# Reading an Interface Change by Change: A Nanobody on a MIP18 Family-like Domain

The target is a MIP18 family-like domain-containing protein from Bacteroidales; the stretch shown may be one domain of it. The binder is a nanobody of 118 residues. Both chains are numbered sequentially from their first residue, so binder numbers may differ from standard antibody schemes.

Target sequence: MTQEEKTKIEEKIVDVLKTVYDPEIPVNIYDLGMIYKIDVDDKGNLDMDMTFTAPSCPAADFILEDVRTKVESVEGVKSANINLVFEPAWDQSMMSEEARVELGFE

Starting design: QVQLQESGGGLVQAGGSLRLSCAASGYTDSAYFEGWYRQAPGKEREFVAAIFWDGITYYADSVKGRFTISRDNAKNTVYLQMNSLKPEDTAVYYCAAIVYGGGYRIYWGQGTQVTVSS

Folding the sequences together gives this model.
């Protein structure tokens, strides 16, 4: 597929990630800074790195399954590999400024 | 417009119980989740409990085994049953909902005071 097609697929992936929310810090996981990598290959295989705000997130299995379901629903995505990574460790500075203001961290 | 209204706060002795309610209006479809948060004087707002659209629940470690979140979909109301209350549970309790309406957005209630005396 073309680079333009990959970019459109990546944009749709970001859109669905913005519909997944962390209950401990109630911001969508993309604006929370939980997504470290999004790669789509020429065949529509997604390779994505994501993290959690704490190593022992009680909602981790739920969030991972919701992410998998939603990114696999994107037209042009043939498969999804979601890697759970903790390097670098997440911290509040990874949040978008808009998210920080909405939560009252300022 | 989406509105959340908390009730059920008050003064209670340590070891006592309270039940908070969060009545929602302005949406009738399931929220992505509803949750309870609390803020004590001089502290940041912290997570207490959440219930997702499929009924799965999550709790902060500090309240596990003592607090229970539940939802009555017919009344569009979320509850927080608080048992074995401690002075450390003293805070303003807020409910929140993540609701779809042209994009997912968080909505907050106004808060209800819970005071646990020893």
């Amino acid at each position: 597929m073309t680079q333009e097609e990959k970019t459109k697929i990546e944009e749709k992936i970001v859109d669905v990630l913005k519909t997944v929310y962390d209950p401990e810090i109630p911001v969508n996981i993309y604006d929370l800074g939980m997504i470290y990598k999004i790669d789509v290959d020429d065949k529509g295989n997604l390779d994505m790195d994501m993290t959690f705000t704490a190593p022992s997130c009680p909602a981790a299995d739920f969030i991972l399954e919701d992410v998998r379901t939603k990114v696999e629903s994107v037209e042009g995505v043939k498969s999804a590999n979601i890697n759970l990574v903790f390097e670098p460790a997440w911290d509040q500075s990874m949040m978008s400024e808009e998210a920080r203001v909405e939560l009252g961290f300022e | 417009q989406v509105q959340l209204q908390e009730s059920g706060g008050g003064l209670v002795q340590a070891g006592g119980s309270l039940r908070l309610s969060c009545a929602a209006s302005g949406y009738t479809d399931s929220a992505y989740f509803e949750g309870w948060y609390r803020q004590a004087p001089g502290k940041e707002r912290e997570f207490v409990a959440a219930i997702f659209w499929d009924g799965i629940t999550y709790y902060a470690d500090s309240v596990k085994g003592r607090f229970t979140i539940s939802r009555d979909n017919a009344k569009n109301t979320v509850y927080l049953q608080m048992n074995s209350l401690k002075p450390e549970d003293t805070a303003v309790y807020y409910c929140a909902a993540i609701v779809y309406g042209g994009g997912y957005r968080i909505y907050w209630g106004q808060g209800t005071q819970v005071t646990v005396s020893s």

No binder described here has been made or tested; every structure and every effect on binding is a computed prediction.

## How the starting design sits

The modelled binder covers a target loop, V20 to P26, along with helix residues T19, F62, I63, D66, K70, Q92 and E102 and the loop pair P58 and A59. Much of this surface is greasy, with acidic residues among it.

From CDR1, the binder's Y32 lies against the target's V20 and Y21 and hydrogen-bonds to D66, while F33 covers Y21, D22, P23 and P26. From CDR2, F52 touches P23 and F62, and Y58 nestles among P58, A59 and F62. From CDR3, I98 meets Y21, I106 meets P26 and E102, and Y104 contacts T19 and Y21, adding a hydrogen bond from its own backbone to Y21. Framework residues Y37, F47 and W108 complete the contact around P23, E24 and P26, with the Y37 side chain hydrogen-bonding to the backbone of P23.

Each mutant below is compared with the reference, the best design so far. A mutant that ranks higher becomes the new reference; otherwise its changes are dropped.

## Y32->F with Y58->G

This mutant pairs Y32->F in CDR1 with Y58->G in CDR2, and it ranks far lower than the reference, which stays. In the reference, Y32 hydrogen-bonds to the target's D66 and Y58 covers P58, A59 and F62. The model offers no trustworthy placement for either replacement. Phenylalanine cannot make the side-chain hydrogen bond and glycine has no side chain to cover anything, so both changes plausibly cost something, but their shares cannot be separated.

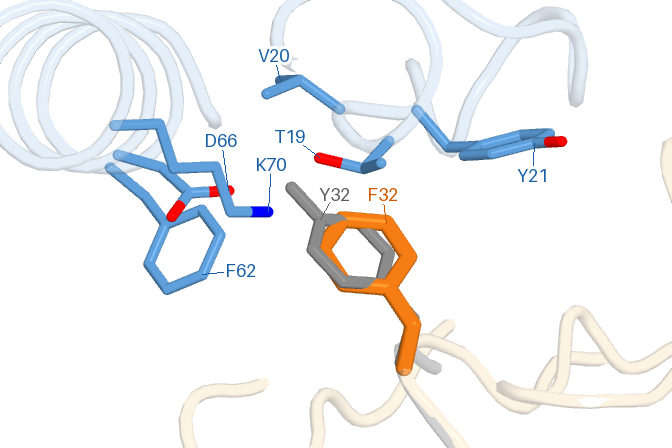
Close-up of Y32->F laid onto the earlier design's pose, with the old side chain gray, the new one orange and target residues T19, V20, Y21, F62, D66 and K70 blue. These views use one predicted model apiece and draw its polar contacts as dashes; the text follows the consensus of the predictions, so the two can differ.

## I98->W with I106->K

Here two CDR3 residues change together, I98->W and I106->K, and the modelled interface deteriorates sharply. The reference is kept. Before the changes, I98 rests on the target's Y21, and I106 on P26 and E102. Neither new side chain is positioned with confidence. Lysine might seem attractive beside acidic E102, but it also brings a charge to a spot where a greasy side chain meets a proline, which may be the greater cost. The tryptophan's part remains unknown.

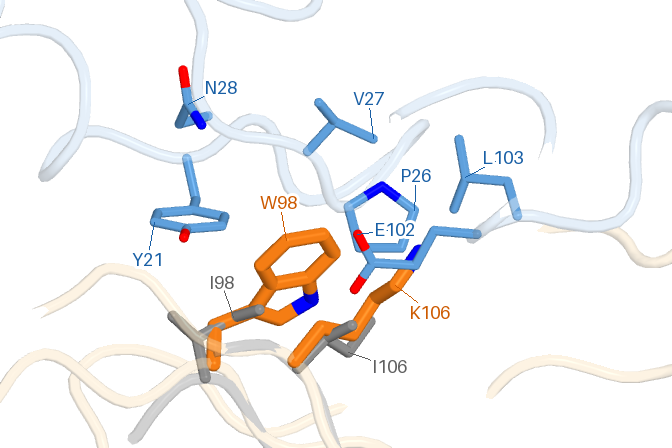
Close-up of I98->W and I106->K laid onto the earlier design's pose, with target residues Y21, P26, V27, N28, E102 and L103.

## Y58->F with I106->R

This mutant combines Y58->F in CDR2 with I106->R in CDR3, and it scores far below the reference, which remains in place. Y58 starts out against the target's P58, A59 and F62, and I106 against P26 and E102; the model settles on no dependable position for F58 or R106. Y58->F is mild, removing one hydroxyl and keeping the ring. I106->R is drastic, swapping a greasy side chain for a long, charged one. That makes arginine the likelier culprit, though this mutant alone cannot prove it.

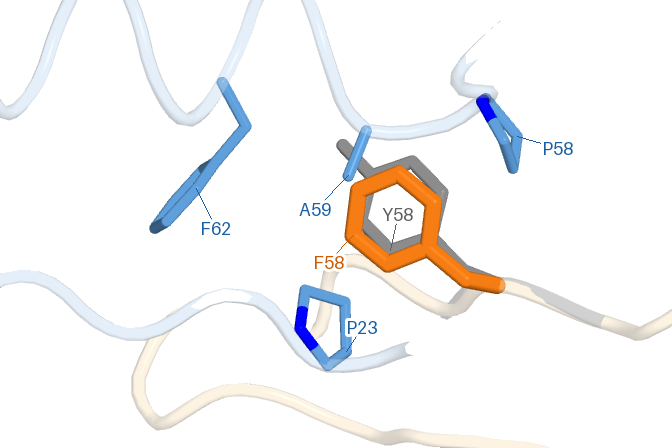
Close-up of Y58->F laid onto the earlier design's pose, with target residues P23, P58, A59 and F62.

## F52->L with W53->S

Two neighbours in CDR2 change, F52->L and W53->S, and the pair is predicted to impair binding, plainly though not drastically. The reference stands. F52 originally touches the target's P23 and F62; L52 keeps F62 but loses P23. W53 has only a marginal contact with F62, and S53 has no lasting one. Elsewhere, the binder's Y32 gains F62 and gives up V20. Both replacements are smaller and lack a ring, so reduced greasy coverage is a reasonable explanation for the pair.

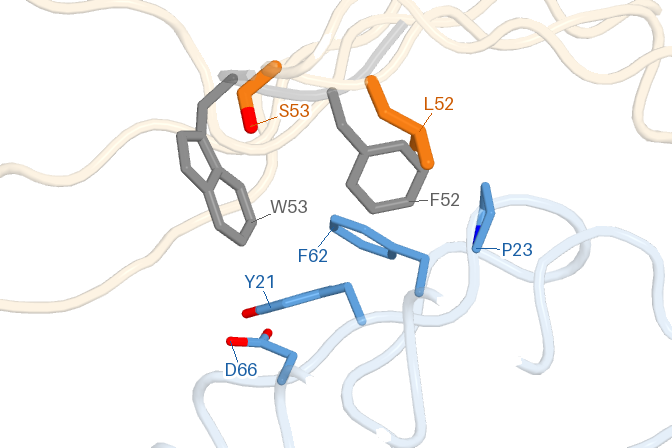
Close-up of F52->L and W53->S, with target residues Y21, P23, F62 and D66.

## F33->W with Y104->K

With F33->W in CDR1 and Y104->K in CDR3, the predicted effect is strongly negative, and the reference does not move. F33 had covered the target's Y21, D22, P23 and P26, while Y104 had lain against T19 and Y21 and hydrogen-bonded to Y21 through its backbone. Neither W33 nor K104 receives a reliable placement. Lysine replaces an aromatic ring with a flexible charged chain, a poor exchange beside Y21, but the larger tryptophan could also contribute.

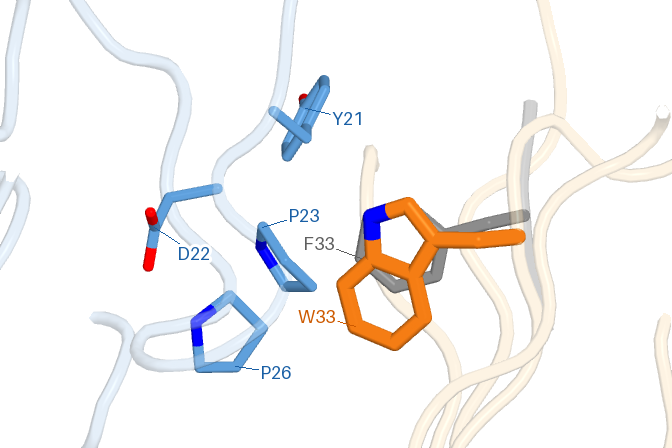
Close-up of F33->W, with target residues Y21, D22, P23 and P26.

## Y32->M

Y32->M, made alone in CDR1, ranks far below the reference, so tyrosine stays. The contacts show what disappears: Y32 touches the target's V20 and Y21 and hydrogen-bonds to D66, whereas M32 retains only Y21. Methionine is greasy and fairly long, but it has neither the ring nor the hydroxyl. Because nothing else changes, the predicted loss belongs to this position, and the missing hydrogen bond probably accounts for part of it.

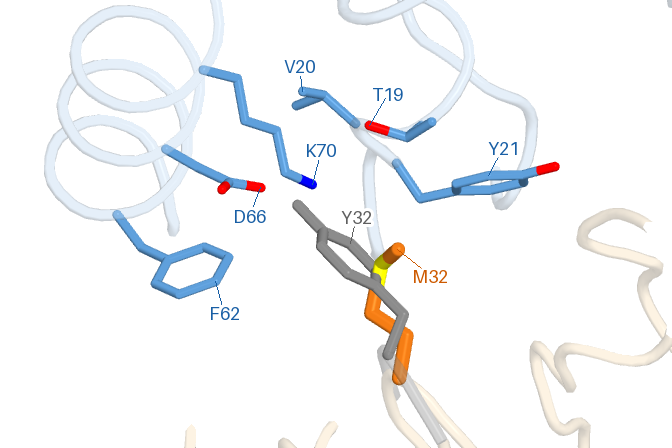
Close-up of Y32->M, with target residues T19, V20, Y21, F62, D66 and K70.

## Y32->S with Y104->D

This mutant replaces two tyrosines, Y32->S in CDR1 and Y104->D in CDR3, and it too scores far below the reference, which is retained. In the reference, Y32 engages the target's V20, Y21 and D66, and Y104 engages T19 and Y21. The model commits to no position for either new residue. Serine keeps a hydroxyl but is much smaller, and aspartate brings negative charge in place of a ring. Losing both aromatic surfaces is a likely problem; how the damage divides is unclear.

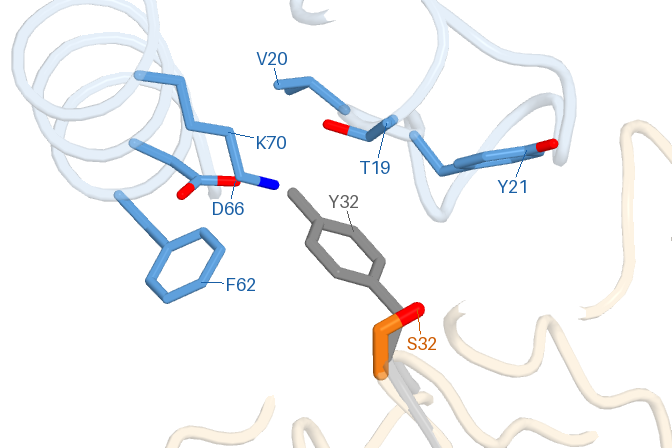
Close-up of Y32->S laid onto the earlier design's pose, with target residues T19, V20, Y21, F62, D66 and K70.

## Y58->S

Y58->S is a single change in CDR2, and the modelled interface deteriorates greatly. The reference is unchanged. Y58 sits against the target's P58, A59 and F62, a largely greasy patch, and S58 cannot be placed there with confidence. Serine is small and polar, so it probably cannot replace the surface that the tyrosine ring provides. With no second change to share the blame, the predicted loss traces to position 58.

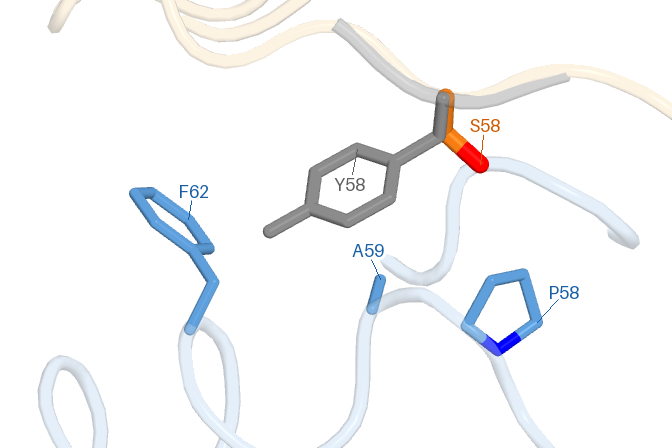
Close-up of Y58->S laid onto the earlier design's pose, with target residues P58, A59 and F62.

## F33->G with Y58->L

Pairing F33->G in CDR1 with Y58->L in CDR2 gives a mutant that ranks far lower, and the reference holds. F33 covers the target's Y21, D22, P23 and P26, and Y58 covers P58, A59 and F62. Both replacements lack a dependable modelled position. Glycine removes the side chain altogether, while leucine stays greasy but loses the ring. The mutant therefore gives up two aromatic surfaces at once, a plausible cause that cannot be assigned to one residue.

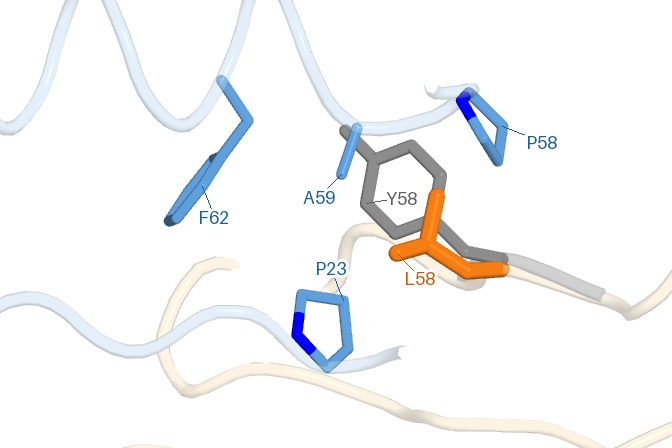
Close-up of Y58->L laid onto the earlier design's pose, with target residues P23, P58, A59 and F62.

## F33->Y with G101->I

F33->Y in CDR1 and G101->I in CDR3 leave the prediction essentially level with the reference, so neither is carried forward. Y33 still touches the target's Y21, D22 and P23. It loses F33's contact with P26 but gains a side-chain hydrogen bond to the backbone of D22, and the two effects may roughly cancel. Residue 101 has no lasting contact with the target as glycine or as isoleucine.

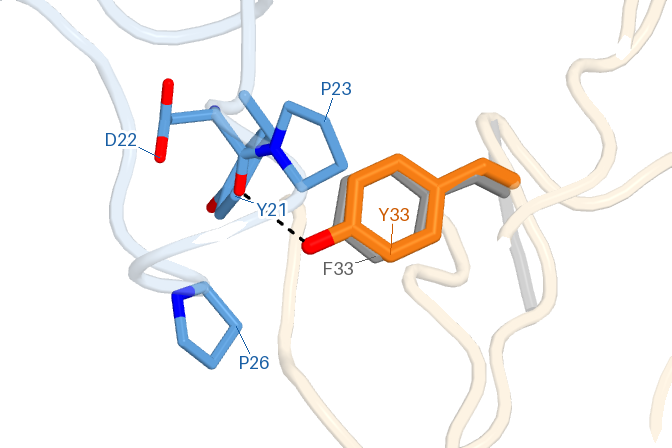
Close-up of F33->Y, with target residues Y21, D22, P23 and P26.

## Y58->F

Made alone, Y58->F is predicted to improve binding, and this mutant becomes the new reference. F58 keeps every contact that Y58 had, with the target's P58, A59 and F62, and the binder's I56 now reaches F62 as well. The tyrosine hydroxyl had no recorded hydrogen bond to the target, so a purely greasy ring may simply suit this patch better. The result also sheds light on the earlier pairing with I106->R: F58 is favorable by itself, so suspicion falls on the arginine or on the combination.

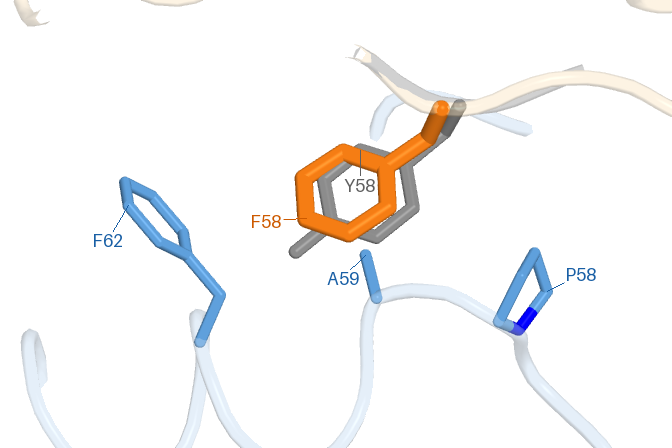
Close-up of Y58->F, with target residues P58, A59 and F62.

## D54->E with F58->P

Both changes, D54->E and F58->P, fall in CDR2, and the mutant scores far below the new reference, which stays. D54 had lain against the target's F62, and F58 against P58, A59 and F62. The model gives no firm position for E54 or P58 of the binder. Proline lacks the aromatic ring and also restricts the backbone, so it is a likely source of trouble, but the lengthened acidic side chain at 54 is not cleared.

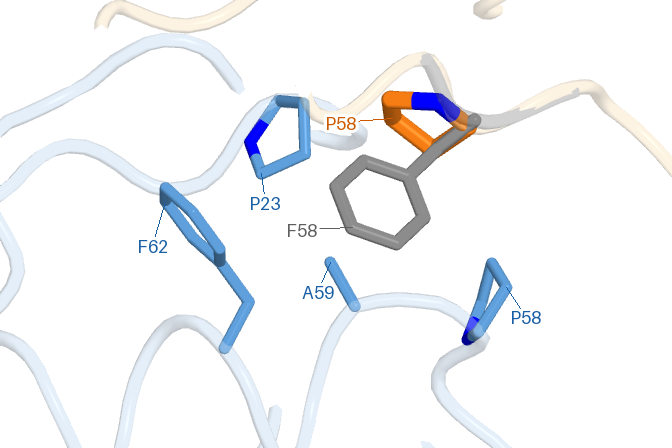
Close-up of F58->P laid onto the earlier design's pose, with target residues P23, P58, A59 and F62.

## F33->V with I98->V

This mutant trims two side chains, F33->V in CDR1 and I98->V in CDR3, and the predicted effect is strongly negative. The reference is kept. V98 still rests on the target's Y21, as I98 did. V33, by contrast, has only a slight contact with Y21, where F33 had also covered D22, P23 and P26. The contacts therefore point to position 33, where valine is probably too small, though the pairing leaves some doubt.

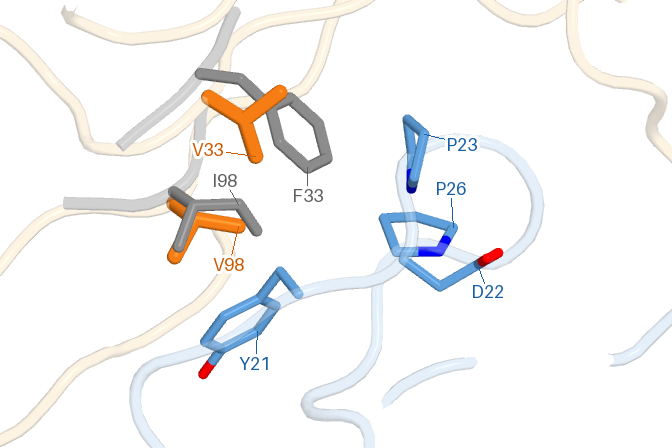
Close-up of F33->V and I98->V, with target residues Y21, D22, P23 and P26.

## F58->M with Y59->F

Two adjacent CDR2 residues change, F58->M and Y59->F, and the mutant ranks far lower than the reference, which does not change. F58 covers the target's P58, A59 and F62, while Y59 only grazes P58. Neither M58 nor F59 is modelled with confidence. Methionine is greasy but not aromatic, so the missing ring is a reasonable suspect; Y59->F cannot be excluded.

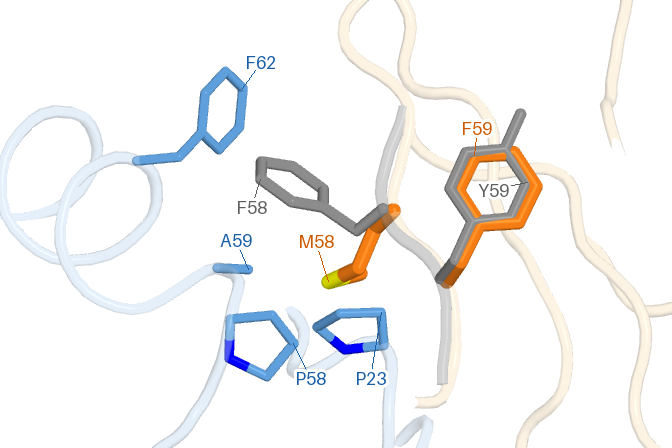
Close-up of F58->M and Y59->F laid onto the earlier design's pose, with target residues P23, P58, A59 and F62.

## F33->Y with I106->T

F33->Y in CDR1 joins I106->T in CDR3, and the modelled interface improves. Both changes enter the new reference. Y33 again exchanges contact with the target's P26 for a side-chain hydrogen bond to the backbone of D22. T106 keeps touching P26, hydrogen-bonds to its backbone, and bonds to E102 through both side chain and backbone. The binder's F52 also gains I63. Threonine is compact and polar without being charged, which may suit this spot, but the gain belongs to the pair.

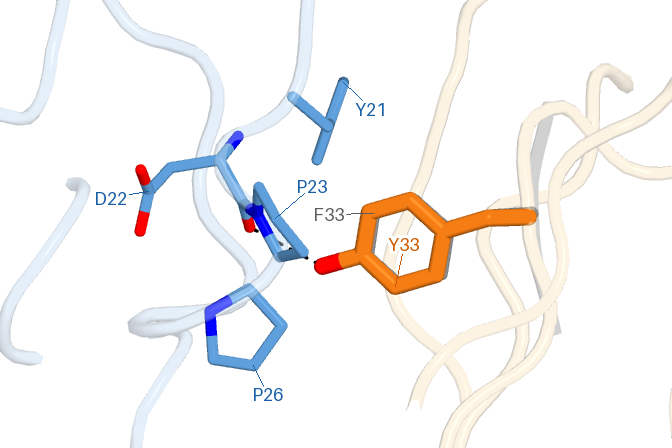
Close-up of F33->Y, with target residues Y21, D22, P23 and P26.

## W53->S with R105->E

With W53->S in CDR2 and R105->E in CDR3, the mutant falls far below the reference, which is retained. W53 rests on the target's F62 in this reference, and S53 has no lasting contact. Residue 105 only brushes Y21, before and after. Other contacts thin out too: Y32 with D66, F52 with I63, and D54 with F62. Losing tryptophan's bulk may matter, and so may adding negative charge near an acidic target surface; the mutant does not separate them.

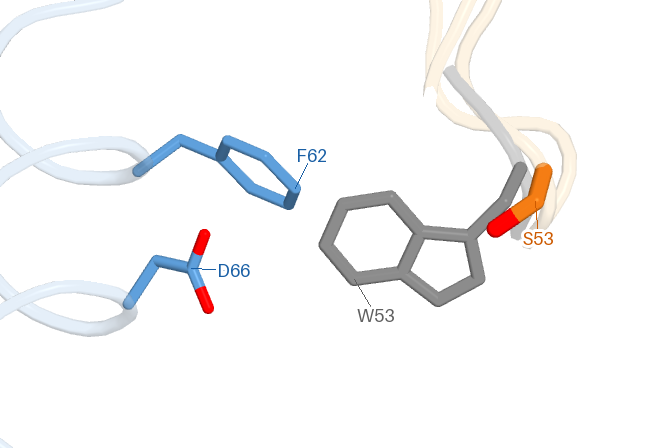
Close-up of W53->S, with target residues F62 and D66.

## Y104->K

Y104->K, now made alone in CDR3, is predicted to impair binding severely, and the reference keeps its tyrosine. Y104 lies against the target's T19 and Y21 and hydrogen-bonds to Y21 through its backbone, while K104 has no reliable modelled position. A charged, flexible chain is probably a poor substitute for a ring here. This single change shows that lysine at 104 is enough to cause a large predicted loss, without clearing the tryptophan it was once paired with.

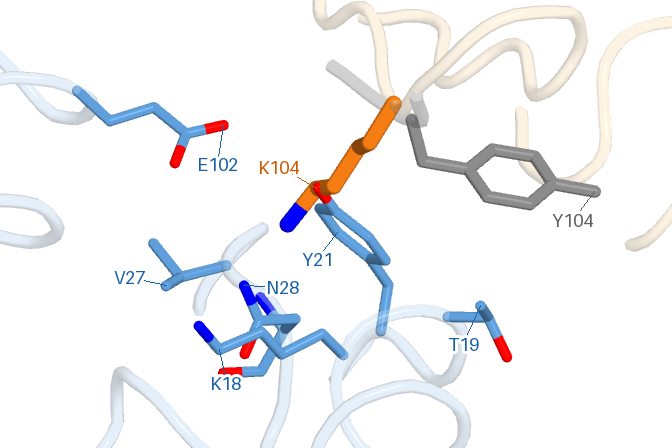
Close-up of Y104->K laid onto the earlier design's pose, with target residues K18, T19, Y21, V27, N28 and E102.

## A50->V with I56->N

A50->V and I56->N, both in CDR2, together score above the reference, and both are carried forward. A50 had made only a faint contact with the target's P23, and the bulkier V50 now rests firmly against it. N56 keeps the contact with F62 that I56 had, while Y32 loses its packing against D66. The added greasy surface at 50 may help, but the two changes arrive together, so neither can claim the gain.

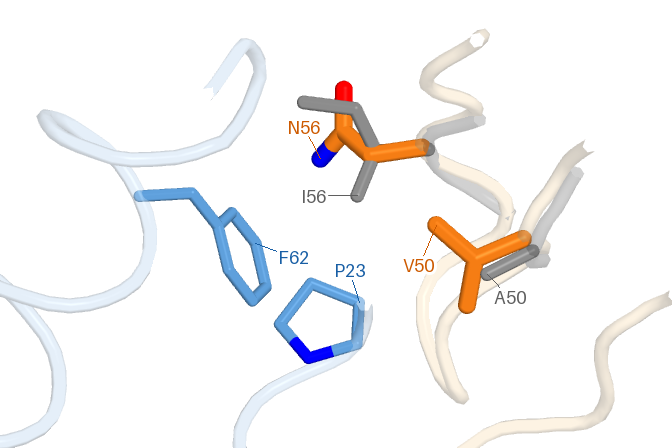
Close-up of I56->N and A50->V, with target residues P23 and F62.

## The final design

The last reference is the best design overall, and it ranks far above the starting one. It carries F33->Y, A50->V, I56->N, Y58->F and I106->T. Its interface is modelled with confidence: Y32 keeps its hydrogen bond to the target's D66, Y33 touches P26 as well as bonding to the backbone of D22, and framework residue E44 hydrogen-bonds to the target's Q92.

Final design: QVQLQESGGGLVQAGGSLRLSCAASGYTDSAYYEGWYRQAPGKEREFVAVIFWDGNTFYADSVKGRFTISRDNAKNTVYLQMNSLKPEDTAVYYCAAIVYGGGYRTYWGQGTQVTVSS

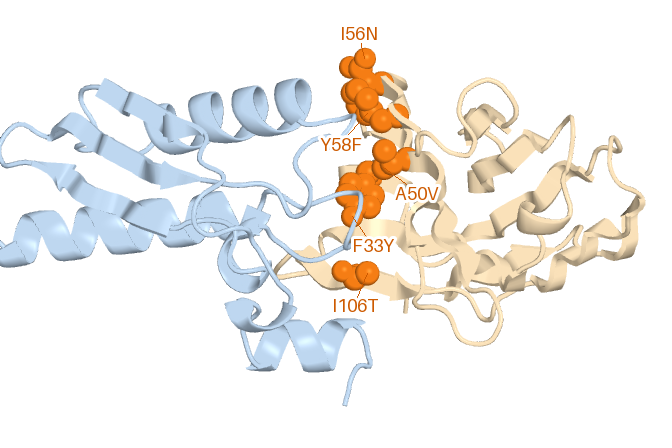
The whole final complex, with the target pale blue, the binder pale orange and the side chains that differ from the start shown as orange spheres.

## What this target wants from a binder

The predictions favor aromatic side chains at several binder positions. At 32, they favor tyrosine, which combines a ring with a hydrogen bond to the target's D66; methionine alone is costly, and phenylalanine and serine fail in company. At 104, tyrosine is favored beside T19 and Y21, and lysine alone is very damaging. At 58, the best choice is phenylalanine against P58, A59 and F62. Serine alone fails there, as do glycine, leucine, proline and methionine in paired mutants.

Position 33 appears to need a ring of moderate size over Y21, D22 and P23. Phenylalanine and tyrosine both serve, while glycine, valine and tryptophan appear only in losing pairs. At 106, threonine belongs to a favorable pair and bonds with P26 and E102, whereas lysine and arginine occur only in poor ones. Near P23 and F62, the predictions favor keeping F52 and W53, and they support V50 with N56 as a pair.

The main things to avoid are small or flexible replacements for the aromatic residues, and charged side chains at 104 and probably at 106. Acidic target residues nearby do not make a positive charge welcome at either position.